The target is a flavoprotein from Actinomyces wuliandei.

Target sequence: MDRDFMTFEFRVVSDVGTLSSYMGNAPSVRASSLHLWITGSISASLVPYWMRWIIETYHGIHISATVSHAATRFVAPEAVHQIARDTGGWAALDDWDESGPTGRLSHADIAMAAEAFLVFPGTVNSVMSLACGLSSTPSMLALQVSEKPLVIAASFPCMNTVLSSGLEKLNERANVAFSPLVLAKGVSSGKWSELSGLFAPLVMAELGTLEEELYDGRRSE

Starting minibinder: MIVLQVHVRKRGSVYLDIFLVKDGFPYFFERFKIDKESVEEAIEKFKKAAKKLEKKGYEVEIEEVI

Every structure and binding outcome here is computed, not measured.

## Mutant 1: I18T

Binder I18, on strand 2, rests against target F5 and F8. What does I18T do to the interaction?

Nothing notable; the predicted interaction holds. Threonine keeps F8 but loses F5, suggesting some tolerance for a smaller, more polar residue. The starting design remains the template.

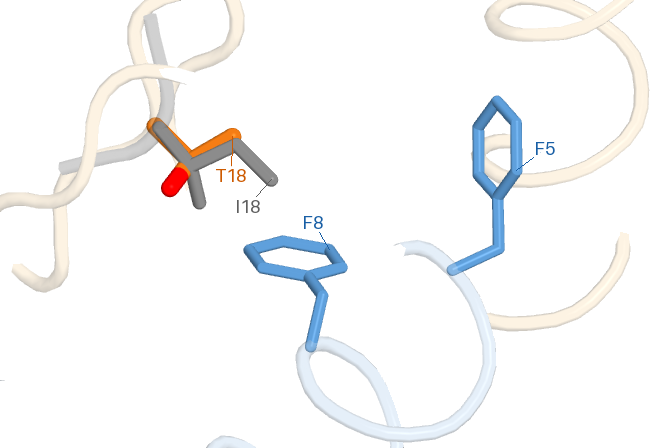
I18T beside target F5 and F8, with the old side chain gray, the new one orange and target residues blue. In every panel, a dashed line is a polar contact in that particular model; the text goes by what most predictions agree on, which may be fewer bonds.

## Mutant 2: F19G, A49I

Binder F19, on strand 2, contacts target V182, F199 and L202, while A49, in the helix, touches target F5. Are F19G and A49I likely to strengthen binding?

No, they are predicted to weaken it. The pose shifts, and although I49 adds target E9, G19 makes no lasting contact. Removing a ring from a hydrophobic patch is the likelier cause.

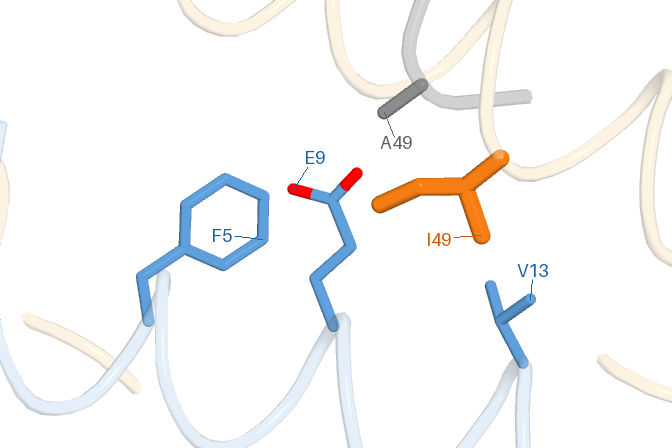
A49I with target F5, E9 and V13.

## Mutant 3: Y15H, R31H

Binder Y15, on strand 2, lies against target T209. R31, on strand 3, forms a salt bridge with target E206 and a hydrogen bond with T209. Would you keep or drop a mutant with Y15H and R31H?

Drop it; predicted binding suffers badly, and no reliable pose emerges. Histidine, shorter than arginine and mostly uncharged, may fail to hold E206, though Y15H could also contribute.

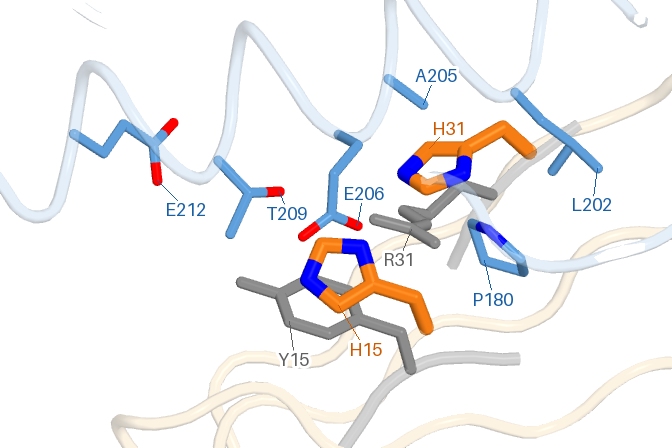
R31H and Y15H near target E206, T209 and E212.

## Mutant 4: R9Q, R31L, Y58F

Binder R9, on strand 1, pairs with target E206 and E213. R31 also pairs with E206, and loop residue Y58 touches target V16. Do R9Q, R31L and Y58F give better affinity than the template?

No, predicted affinity is far poorer, with no trustworthy pose. Two positive charges facing an acidic helix disappear together, a plausible but unisolated cause.

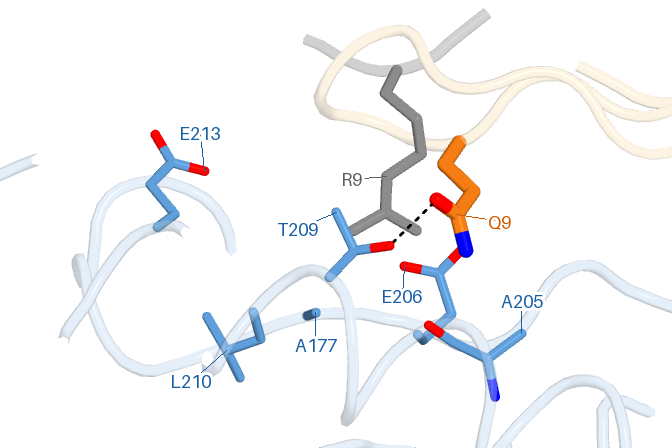
R9Q near target E206, T209 and E213.

## Mutant 5: F28W, F46V

Binder F28, on strand 3, contacts target F8 and G24; F46, in the helix, contacts target F5. Do F28W and F46V compromise binding?

They don't; they strengthen it in the model. In a shifted pose, W28 meets target V12, M23 and G24, and V46 meets F5 and F8. One larger and one smaller side chain may fit this surface better, though neither can be credited alone. This mutant becomes the template.

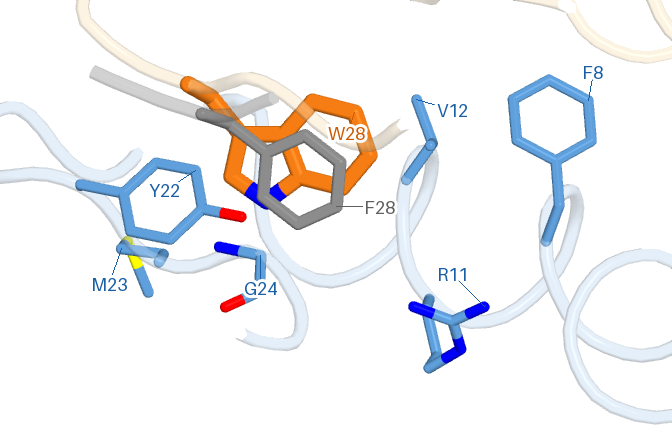
F28W with target F8, V12, M23 and G24.

## Mutant 6: E30I, K52Q

Binder E30, on strand 3, forms a salt bridge with target R11 and a hydrogen bond with N25, but sits near the like-charged D4. Helix residue K52 pairs with target E9 and touches V13. What do E30I and K52Q do to the interaction?

They loosen the modelled interaction. I30 only grazes N25, and Q52 retains just V13. Losing both salt bridges, or putting a hydrophobic residue among polar neighbors, could explain it.

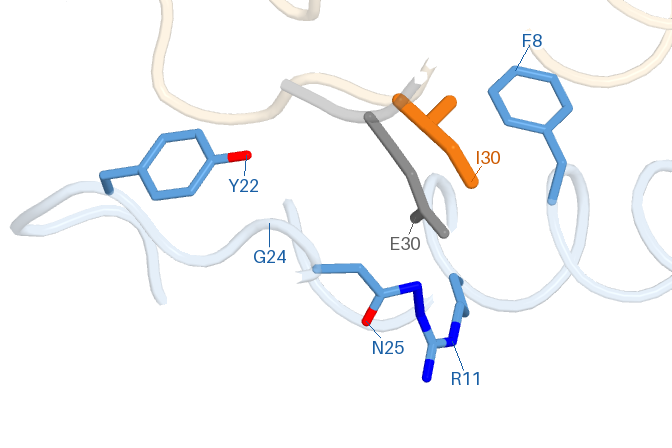
E30I near target R11, G24 and N25.

## Mutant 7: R11Q, R31W, F32Y

The binder's loop residue R11 bonds to target E213 and the V176 backbone. Binder R31 holds target E206 and T209, while F32 lies against target D4, F5 and F8. Are R11Q, R31W and F32Y likely to strengthen binding?

No, they are predicted to weaken it greatly, and the model finds no convincing pose. Again two arginines leave the acidic helix, which may matter more than the added hydroxyl.

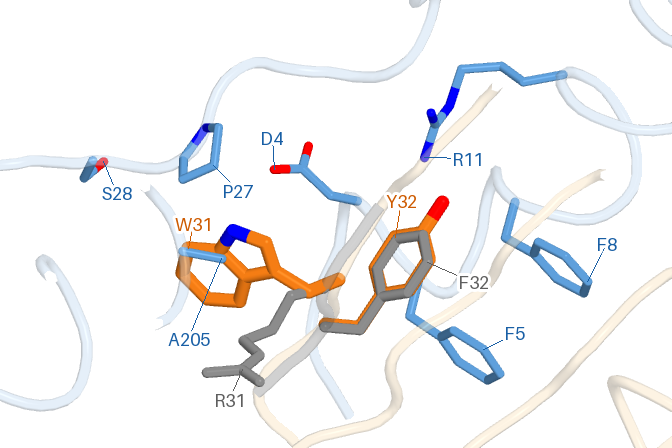
F32Y and R31W, laid onto the template's pose, near target D4, F5, F8 and A205.

## Mutant 8: G12K

Binder G12, in a loop, only brushes target E213. Would you keep G12K or drop it?

Keep it; predicted binding improves, making this the template. K12 lies against E213 and hydrogen-bonds to it through its own backbone, while binder R11 gains a salt bridge with target E206. Lysine probably suits these acidic surroundings, although it forms no salt bridge itself.

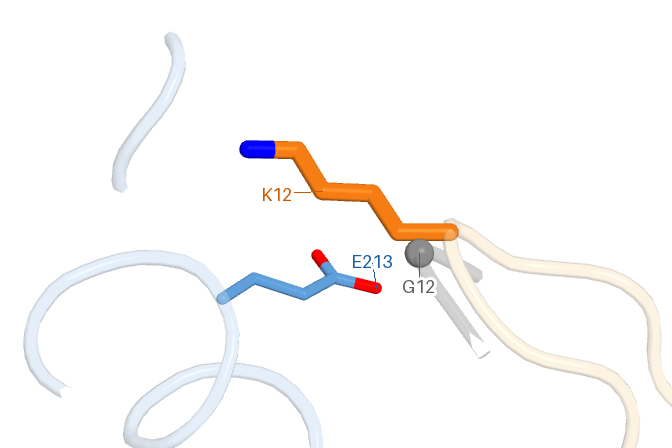
G12K beside target E213.

## Mutant 9: R31H

Binder R31 touches target A205 and still bonds to E206 and T209. Does R31H alone give better affinity than the template?

No, computed affinity is much poorer. H31 makes backbone hydrogen bonds with target N25 and touches P27 and A205, but loses E206 and T209. Arginine's reach and charge appear crucial, which could also account for the earlier mutants lacking it.

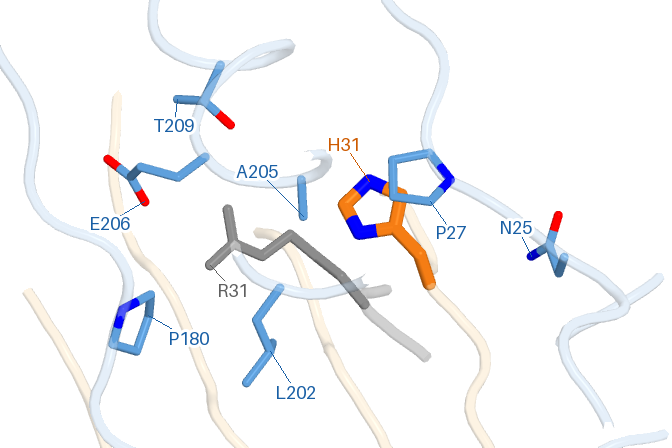
R31H with target N25, P27, A205, E206 and T209.

## Mutant 10: F29I

Binder F29, on strand 3, nestles against target F199, P201, L202 and A205. Does F29I compromise binding?

Yes, predicted binding is severely compromised. I29 contacts target F8 and Y22 instead, and binder W28 loses target F8 and V12. Hydrophobicity alone seems insufficient; the broad, flat ring probably keeps this strand seated.

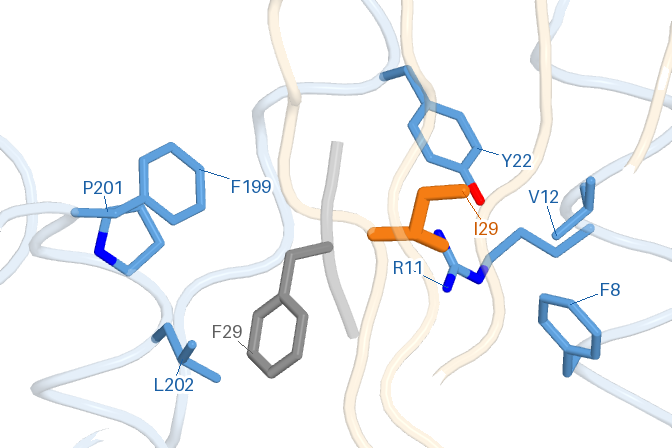
F29I with target F8, Y22, F199, P201 and L202.

## Mutant 11: E30K

Binder E30 pairs with target R11, touches G24 and hydrogen-bonds to N25, with D4 nearby. What does reversing its charge with E30K do to the interaction?

Very little; the predicted interaction holds, and the template stays. K30 merely rests against N25. The salt bridge looks dispensable, perhaps because repulsion from D4 goes with it. That points to K52Q or isoleucine's hydrophobicity in mutant 6.

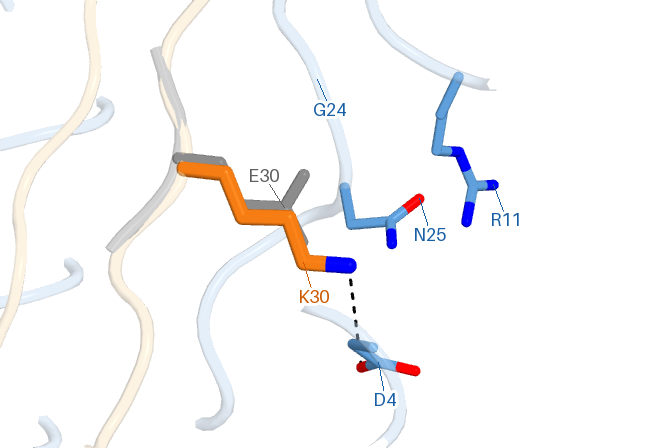
E30K near target D4, R11 and N25.

## Mutant 12: Q5T, A49N, K56L

Binder Q5, on strand 1, hydrogen-bonds to the target's L183 backbone. In the binder's helix, A49 touches target E9, and K56 bonds to the backbone of target V13. Are Q5T, A49N and K56L likely to strengthen binding?

No, the prediction is weaker binding. The pose shifts, and none of the new residues keeps a stable contact. Losing two long hydrogen-bond donors may be responsible, but the replacements cannot be separated.

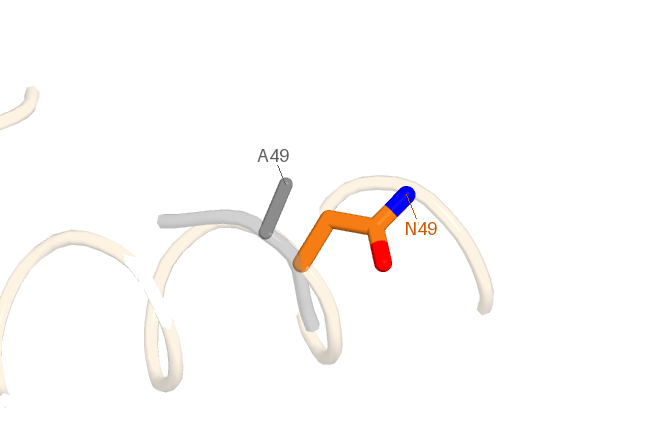
A49N, with the template laid onto the new pose and no target residue close enough to draw.

## Mutant 13: E30D, K48L, A49I

Binder E30 engages target R11, G24 and N25, while K48 and A49 both touch target E9. Would you keep or drop E30D, K48L and A49I?

Either way; predicted binding hardly shifts, so the template stands. D30 keeps a hydrogen bond to N25, L48 loses contact, and I49 reaches target F5, F8 and E9. Gains and losses may cancel. Isoleucine seems tolerable at 49, strengthening the case against F19G in mutant 2.

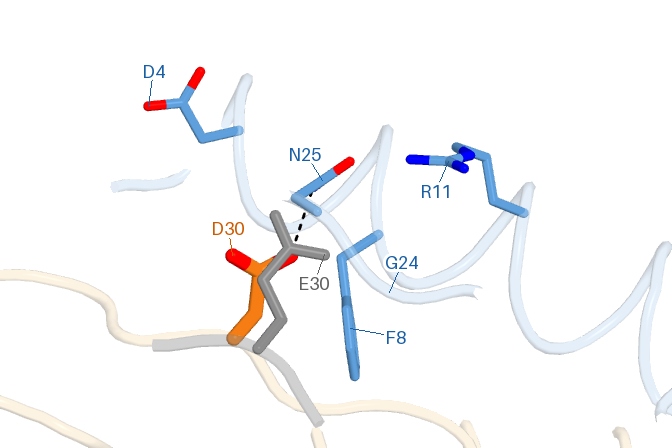
E30D near target F8, R11 and N25.

## Mutant 14: Q5R, Y27T, I62V

Binder Q5 bonds to the target's L183 backbone. Y27, on strand 3, skims target V16, L19 and S21 through M23, and I62, on strand 4, has no consistent contact. Do Q5R, Y27T and I62V give better affinity than the template?

Yes, better predicted affinity, and this becomes the template. R5 bonds to the target's V182 backbone, and binder H7 gains target P180 and V182. T27 still only skims the surface, and V62 stays clear. Strand 1 may sit more snugly, though no replacement is isolated.

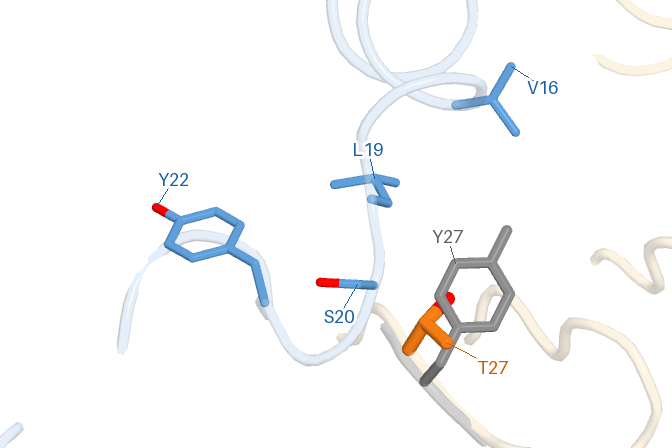
Y27T near target V16, L19, S20 and Y22.

## Mutant 15: A42V

Binder A42, in the helix, touches target F5. Does A42V compromise binding?

Yes, according to the prediction. V42 and binder I18 both lose F5, and binder H7 loses target P180 and V182. Valine's branched side chain may be too bulky for this close fit.

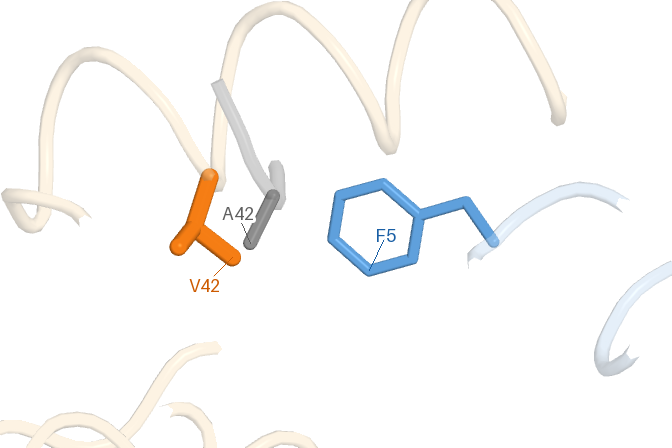
A42V near target F5, with the template laid onto the new pose.

## Mutant 16: I18V, W28L, R31L

Binder I18 contacts target F5 and F8, W28 covers target F8, V12, M23 and G24, and R31 bonds to target A205, E206 and T209. What do I18V, W28L and R31L do to the interaction?

They loosen the predicted interaction drastically, leaving no dependable pose. Losing R31 could suffice, and shrinking W28 may add to the damage.

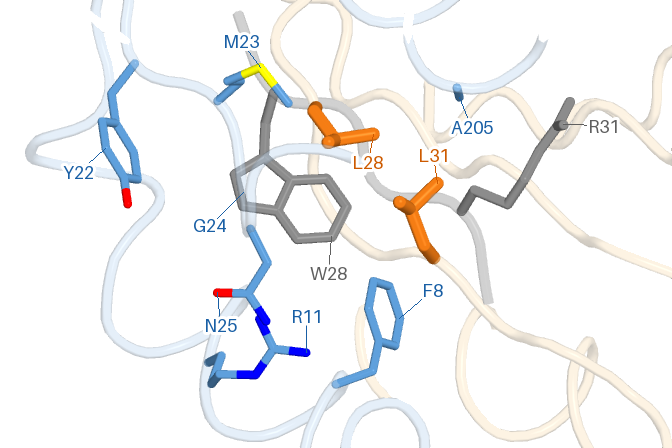
W28L and R31L, laid onto the template's pose, near target F8, M23, G24 and A205.

## What the target wants

The best design is mutant 14, carrying Q5R, G12K, Y27T, F28W, F46V and I62V. It is predicted to bind far better than the starting design.

Final sequence: MIVLRVHVRKRKSVYLDIFLVKDGFPTWFERFKIDKESVEEAIEKVKKAAKKLEKKGYEVEVEEVI

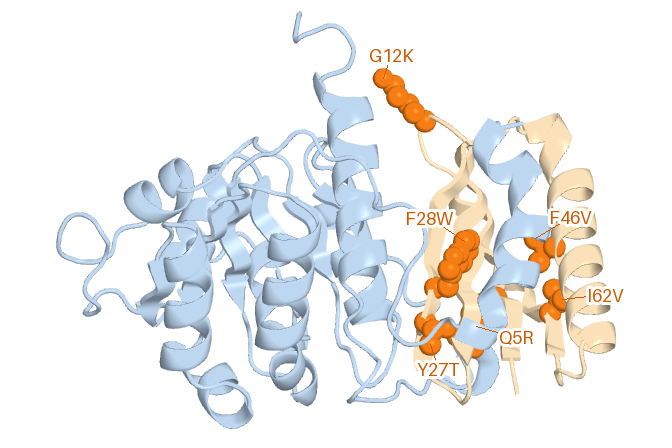
The final complex, with the target pale blue, the binder pale orange and changed side chains as orange spheres.

The predictions favor positive charge facing the target's acidic helix around E206 and E213. Binder R31 is the clearest case, since every mutant replacing it fares far worse. K12 helps, and R9 and R11 supply further salt bridges.

They also favor aromatic rings on the target's hydrophobic patch around F199 and L202: binder F29 and probably F19. Near target F5 and F8, they favor binder W28 combined with V46, and a small residue at 42. Long hydrogen-bond donors at binder positions 5 and 56, and lysine at 52, look useful, though none is tested alone.

Binder positions 18 and 30 appear more forgiving. The replacements to avoid, on these predictions, are those that remove R31, take the ring from 29 or 19, or put valine at 42.